Scientist: The target is a PAS domain-containing protein from Pyruvatibacter mobilis, possibly just one domain of it: MSSSDLPAAPDAGFTFVAAPSHPGAERLFAYWSEKCAGKAMPDRADINLADLSDIAPNLAITEPLEDGDFRIRLFGSALTQMTGEERTGMKVSEIGRSSPENAISRRWSAIQKAAISRGAPVFAVTKASSAERDHLIYHAVCLPLTHGGSEVGQILGALFTTYRQTGEAS

The starting binder is a nanobody: QVQLVETGGGLVQPGGSLRLSCTASGFTFSDHFMTWYRQAPGKQRELVAVIVSKGNASNYTDSVRGRFTISRDNTKNMVYLQMNSLKPEDTAVYYCNVYKSDSWGQGTQVTVSS

The predicted pose of the binder on its target:
């Protein structure tokens, strides 16, 4: 167990980054920041999805469950297109259930757990080995929310894609 | 054109503190996120911290979280990095930048040595 943070394992296929790595992630981070209004994080009630219509297709909202899993409460149409599956209502552990060591489920659980443990924004980028064959880079953002309480109760997230470009740092 | 001038580096003992400053010009400062990067000898430049345009939220790489604080003053076009509890591994040249810009200043050297 890490003494400070629980970052993803090196074999999970992503790298944490300190700042948004995509304009949509920057947009969402700026919005979330405005809604903090002096608090460490906004409440879900402070989030109006109509304010985010320009990036709504890329949004997801998840909530932690008592057993350490997460339930997907909102899964944008662009995410459905990327994954080939509408996942609203699913648990994160159910993604790729036929493979218990599925990197996708492990990856999303780790990123969301980091947002919970930090009580702060988390940004991540998929490393080149999984993106090289598709020439896609995935940019993740997870922003904690309270949900009627004082602890993290939901996560406002998004996923964006770009093509791999020469000169990007790993 | 973007101009960035970093100051405030120096030699400090482990556990010490430094405050870096960056003066920025050539763009509408208050419209942009600002960042600090560092580059240790023989390593790639790494992002250390980011602050949103209004200054009301920030984020950090894990190795500095809880020790470093980024802040900004939009009336003076300045960004700061308060560095506390410094460690030898924080030794690097530190650069500020406009988020996503590839224009760089000369940086300021921070050396943490006992």
């Amino acid at each position: 167990m890490s003494s400070s943070d629980l970052p993803a394992a090196p074999d999970a296929g992503f790298t944490f980054v300190a700042a948004p790595s995509h304009p949509g992630a920057e947009r969402l981070f700026a919005y979330w920041s405005e809604k903090c209004a002096g608090k460490a994080m906004p409440d879900r009630a402070d989030i109006n999805l109509a304010d985010l219509s320009d990036i709504a297709p890329n949004l997801a909202i998840t909530e932690p469950l008592e057993d350490g899993d997460f339930r997907i409460r909102l899964f944008g149409s662009a995410l459905t297109q990327m994954t080939g599956e509408e996942r609203t209502g699913m648990k994160v552990s159910e993604i790729g259930r036929s493979s218990p060591e599925n990197a996708i489920s492990r990856r999303w659980s780790a990123i969301q757990k980091a947002a919970i443990s930090r009580g702060a924004p988390v940004f991540a980028v998929t490393k080149a080995s999984s993106a090289e064959r598709d020439h896609l880079i995935y940019h993740a953002v997870c922003l904690p929310l309270t949900h009627g309480g004082s602890e993290v109760g939901q996560i406002l997230g998004a996923l964006f894609t770009t093509y791999r470009q020469t000169g990007e740092a790993s | 054109q973007v101009q960035l001038v970093e100051t405030g580096g120096g030699l400090v003992q482990p556990g010490g503190s430094l405050r870096l400053s960056c003066t920025a010009s050539g763009f509408t400062f208050s419209d942009h996120f600002m960042t600090w990067y560092r580059q240790a000898p023989g390593k790639q430049r790494e992002l250390v911290a980011v602050i949103v345009s209004k200054g009301n939220a920030s984020n950090y790489t894990d190795s500095v979280r809880g020790r470093f604080t980024i802040s900004r003053d939009n009336t003076k076009n300045m960004v700061y990095l308060q560095m506390n509890s410094l460690k030898p591994e924080d030794t690097a040249v530190y650069y500020c930048n406009v988020y996503k810009s590839d224009s760089w200043g000369q940086g300021t050297q921070v050396t943490v040595s006992s």

Numbering runs sequentially along each chain, not by an antibody scheme. How does the binder sit?

Colleague: Every structure and binding effect here is computed, with nothing measured. The binder's Phe33, Val52 and Ala57 lie against a target helix spanning Glu26 to Glu34, where its Lys100 and Lys54 pair with those glutamates, respectively. Binder residues Leu47, Val50, Asn59 and Tyr99 meet the target's Ala18–Pro20 loop. The framework's Asp62 forms a salt bridge with target Arg118, despite the like-charged binder Arg65 nearby.

Scientist: How does Asn59→Lys in CDR2 fare against the starting design?

Colleague: Far worse, by prediction. Asn59 hydrogen-bonds to the backbone of target Ala18 and rests against target Phe123. With lysine, no reliable binding arrangement emerges. A long, charged side chain probably fits poorly where a short, neutral amide sits.

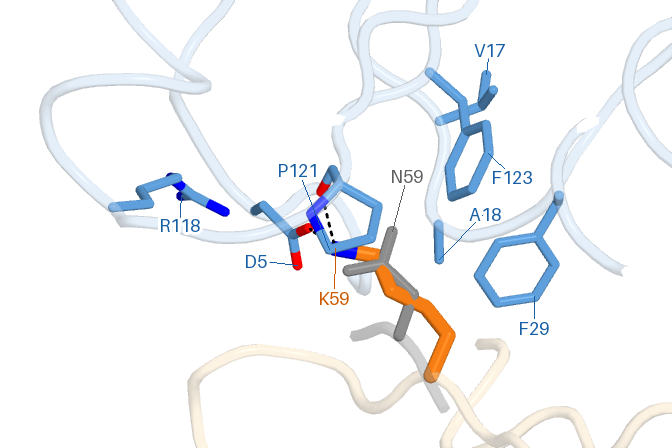
Asn59→Lys near target Ala18 and Phe123, with the old side chain gray, the new one orange and target residues blue. Only one of the repeated predictions is pictured each time, with dashes for its possible hydrogen bonds; only those that persist from model to model count as bonds in the text.

Scientist: Does Val50→Phe with Asn56→Ser, both in CDR2, damage binding?

Colleague: It does; predicted binding suffers badly. Val50 touches target Ala19 and Asn56 bonds to the backbone of target Ser33, but the variant cannot be placed with confidence. The ring may crowd the loop, though either swap could be responsible.

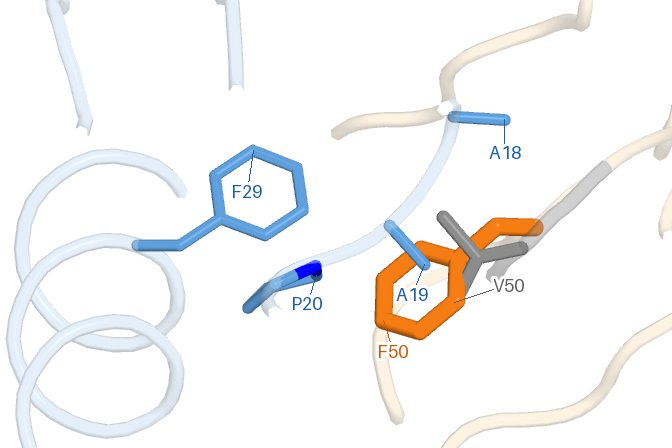
Val50→Phe beside target Ala18, Ala19 and Pro20.

Scientist: Good or bad for binding: Phe33→Leu in CDR1?

Colleague: Very bad, in the prediction. Phenylalanine covers target Glu26, Phe29 and Ala30, whereas leucine reaches only Glu26. The binder shifts, losing contacts at its Leu47, Lys54 and Tyr99. The broad ring seems to seat it on the helix.

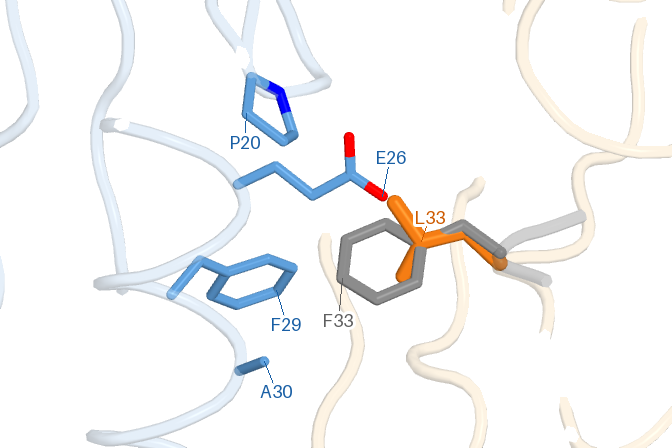
Phe33→Leu beside target Glu26, Phe29 and Ala30.

Scientist: Would Tyr99→His in CDR3 make the binder worse or better?

Colleague: Better, as modelled, so this becomes the working design. Histidine keeps tyrosine's hydrogen bond to the backbone of target Pro20 and its contact with target Glu26. It stops nestling against Pro20 but adds a hydrogen bond to Glu26. The smaller, polar ring may suit this spot beside an acid.

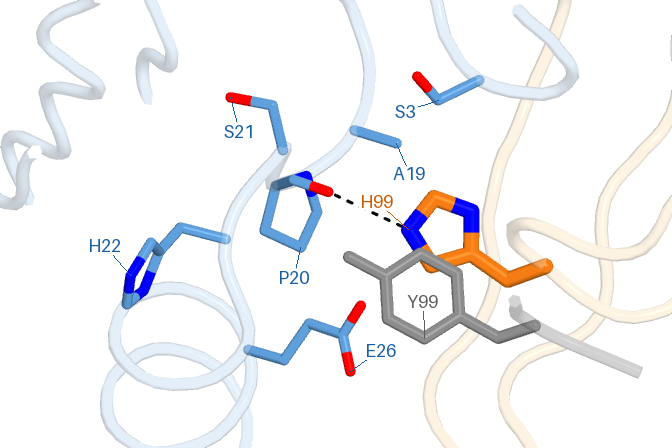
Tyr99→His with target Pro20 and Glu26.

Scientist: How does Ala57→Leu in CDR2 with Ser101→Leu in CDR3 compare with that?

Colleague: It is predicted to fare much worse, with no dependable placement. Ala57 sits against target Phe29 and Ser33, while Ser101 has no lasting contact. Crowding at 57 is plausible, but the swaps aren't separated.

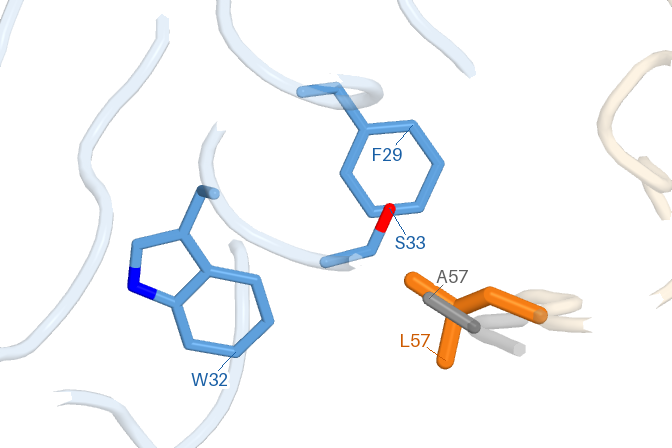
Ala57→Leu near target Phe29, Trp32 and Ser33.

Scientist: Is binding harmed by Asn56→Gln with His99→Pro?

Colleague: Yes, predicted binding suffers. In the working design, Asn56 bonds to both the backbone and side chain of target Ser33; glutamine merely leans on it. Proline, which cannot donate hydrogen bonds, loses histidine's bonds to target Pro20 and Glu26 and only grazes the latter. Binder Lys54 also stops resting against target Glu34. Either swap could account for the decline.

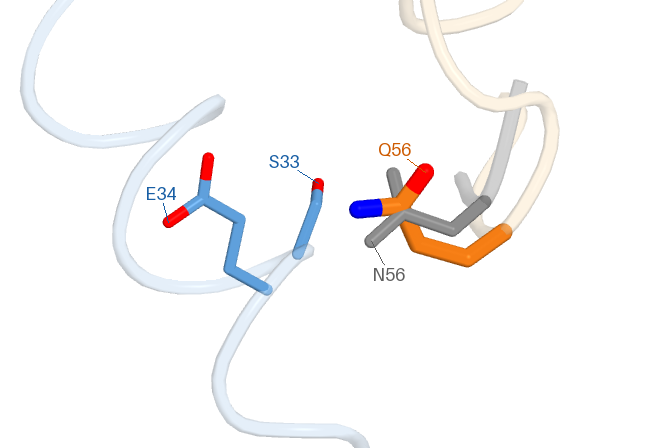
Asn56→Gln beside target Ser33 and Glu34.

Scientist: Asn56→Ser with Ser101→Asn: good or bad?

Colleague: Very bad, computationally. Serine at 56 keeps the backbone bond to target Ser33 but loses the other bond and the snug fit, and Lys54 again loosens against target Glu34. Neither residue at 101 holds a steady contact. That points toward 56, without isolating it.

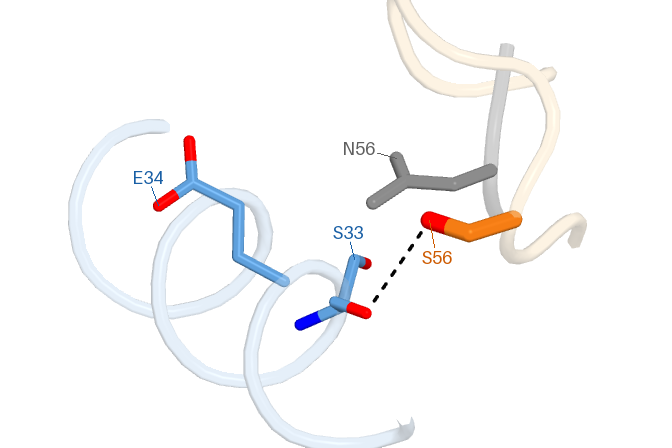
Asn56→Ser beside target Ser33 and Glu34.

Scientist: Would Lys54→Asn with Asn59→Ile, both in CDR2, help or hurt?

Colleague: They are expected to hurt greatly, and no convincing complex emerges. Asparagine lacks the charge for Lys54's salt bridge to target Glu34, and isoleucine's side chain cannot replace Asn59's hydrogen bond to target Ala18. Either loss might matter.

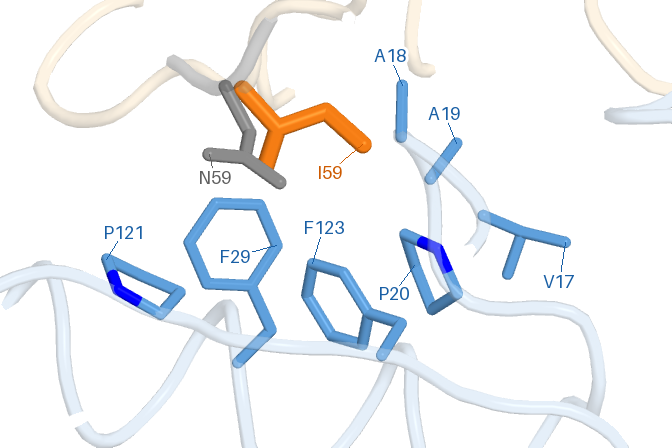
Asn59→Ile laid onto the working design's pose, near target Ala18, Pro121 and Phe123.

Scientist: How does Phe33→Ser with Asn59→Asp fare?

Colleague: Far worse, by prediction, with the binder's position left uncertain. Serine removes the ring that now covers target Pro20, Glu26, Phe29 and Ala30. Aspartate keeps asparagine's shape beside target Ala18, but adds charge and loses the amide's hydrogen-bond donor. Both could contribute.

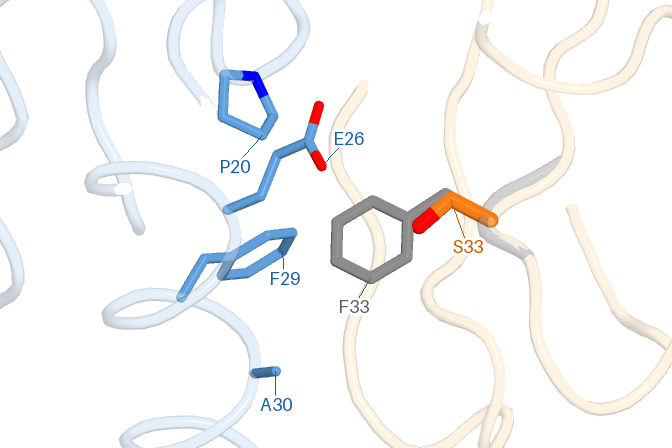
Phe33→Ser laid onto the working design's pose, near target Pro20, Phe29 and Ala30.

Scientist: Does Val50→Glu with Asn59→Leu damage binding?

Colleague: Severely, in the prediction, which finds no trustworthy fit. Glutamate puts a charge where valine meets the nonpolar target Ala19, and leucine lacks the amide that bonds to target Ala18. Their separate effects are unknown.

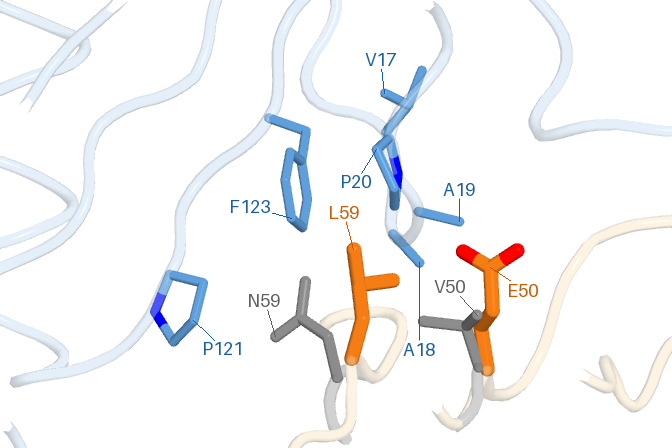
Val50→Glu and Asn59→Leu laid onto the working design's pose, near target Ala18, Ala19 and Phe123.

Scientist: Good or bad: Phe33→Leu, now with His99 present?

Colleague: Bad, as modelled. Leucine only brushes target Pro20 and gives up the ring's helix contacts. Binder Lys54 and Asn56 also lose their close fit against target Glu34 and Ser33. Leucine is hydrophobic too, so the ring's size and shape probably matter.

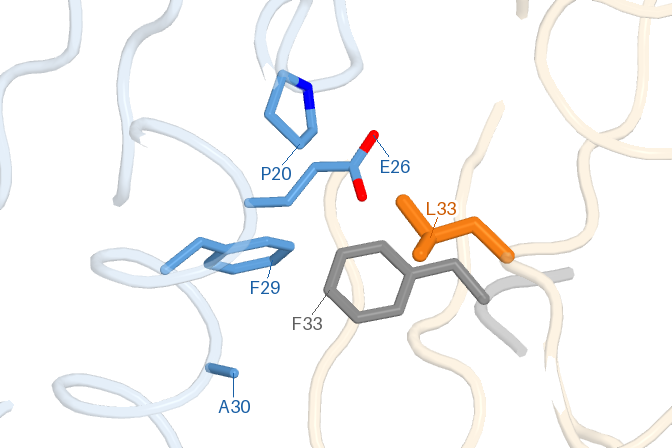
Phe33→Leu among target Pro20, Glu26, Phe29 and Ala30.

Scientist: Would Lys100→Ile in CDR3 be worse or better?

Colleague: Much worse, by prediction, with no credible docking. Isoleucine cannot make lysine's salt bridge to target Glu26. It also puts a greasy, branched side chain beside that acid, and this design alone can't tell which matters.

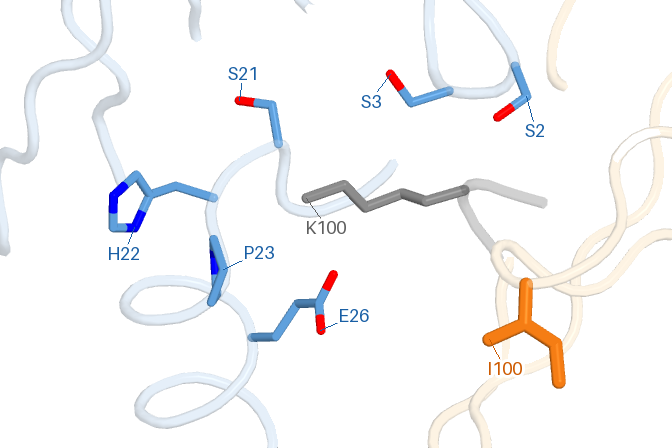
Lys100→Ile laid onto the working design's pose, near target His22, Pro23 and Glu26.

Scientist: How does Val52→Thr in CDR2 with Lys100→Asn compare?

Colleague: It is predicted to fare better, and both swaps join the working design. Threonine, similar in shape to valine, keeps the contact with target Phe29. Asn100 has no steady contact, so the salt bridge is dispensable here; isoleucine's trouble may have been its shape or greasiness. Binder Asn56 trades its bond to target Ser33's backbone for one to Glu34, and binder Asn59 now touches target Pro121 and bonds to its backbone. Those gains may explain the improvement, but neither swap can take the credit alone.

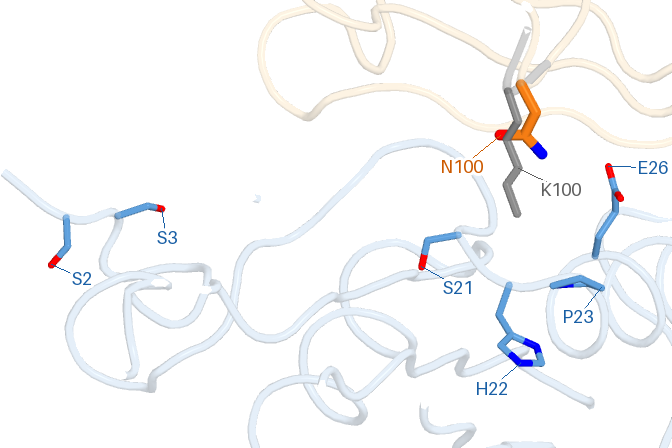
Lys100→Asn near target His22, Pro23 and Glu26.

Scientist: Does Ser58→Thr in CDR2 with His99→Tyr harm binding?

Colleague: It does; computed binding suffers greatly. Serine and threonine at 58 both just skim target Phe29. Tyrosine keeps histidine's contacts, rests against target Pro20 and adds a bond to target Ser21's backbone. These contacts don't explain the drop.

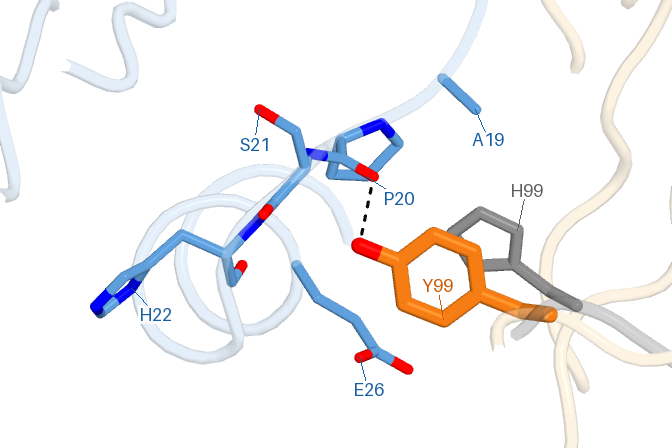
His99→Tyr with target Pro20, Ser21 and Glu26.

Scientist: And His99→Tyr alone, good or bad?

Colleague: Bad, in the prediction, though less so, suggesting Thr58 added to the previous loss. Both rings bond to target Pro20's backbone and touch Glu26, and tyrosine also lies against Pro20. Histidine has no hydrogen bond to Glu26 in this working design, so that bond can't fully explain its advantage. Its smaller size may help.

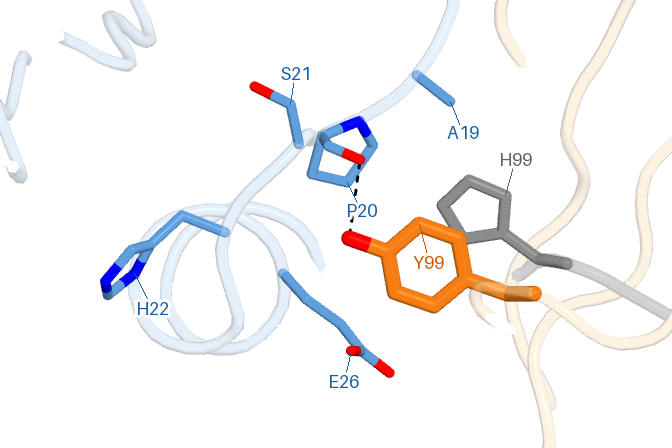
His99→Tyr near target Ala19, Pro20 and Glu26.

Scientist: Would Phe33→Trp make things worse or better?

Colleague: Worse, as modelled. Tryptophan touches target Pro20, Glu26 and Phe29 just as phenylalanine does, and binder His99 regains its bond to Glu26. However, binder Asn56 loses its hold on target Ser33, and Asn59 its bond to target Pro121. The larger ring may nudge CDR2 out of place.

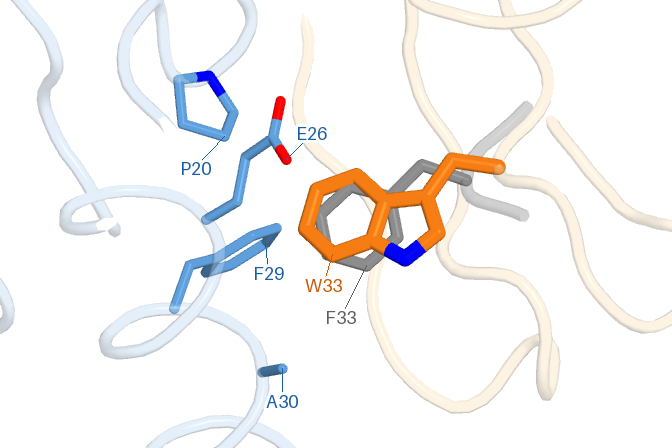
Phe33→Trp among target Pro20, Glu26 and Phe29.

Scientist: Which design is best overall?

Colleague: The one carrying Val52→Thr, Tyr99→His and Lys100→Asn. It is predicted to bind far better than the start, with a confidently modelled interface: QVQLVETGGGLVQPGGSLRLSCTASGFTFSDHFMTWYRQAPGKQRELVAVITSKGNASNYTDSVRGRFTISRDNTKNMVYLQMNSLKPEDTAVYYCNVHNSDSWGQGTQVTVSS

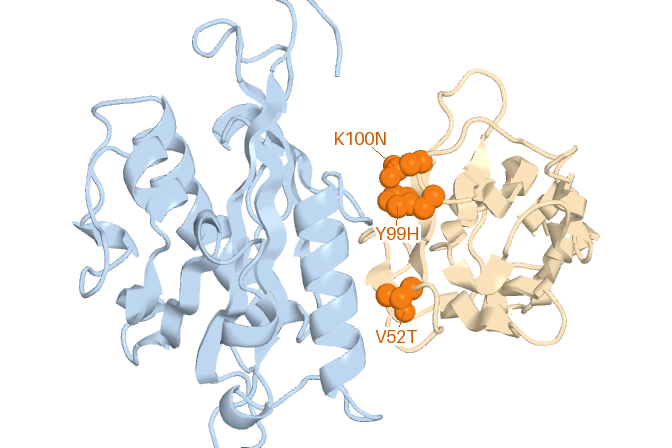
The final complex, with the target pale blue, the binder pale orange and side chains that differ from the start as orange spheres.

Scientist: What does this target want from a binder?

Colleague: The predictions favor phenylalanine at binder position 33, against target Pro20, Glu26 and Phe29, over both leucine and tryptophan. They favor histidine over tyrosine at 99, bonding to the target's loop backbone. They also favor neutral amides in CDR2: Asn56 for target Ser33 and Glu34, and Asn59 for the backbone of target Ala18 and Pro121.

Compact Val50 and Ala57, and Lys54 opposite target Glu34, look worth keeping, though they change only in paired swaps. Leu47 and Asp62 contribute framework contacts but are untested. Thr52 and Asn100 are favored together, so position 100 needs no positive charge in that setting. The predictions argue against lysine at 59, isoleucine at 100 and, more tentatively, threonine at 58 or extra bulk or charge at the close contacts made by 50 and 57.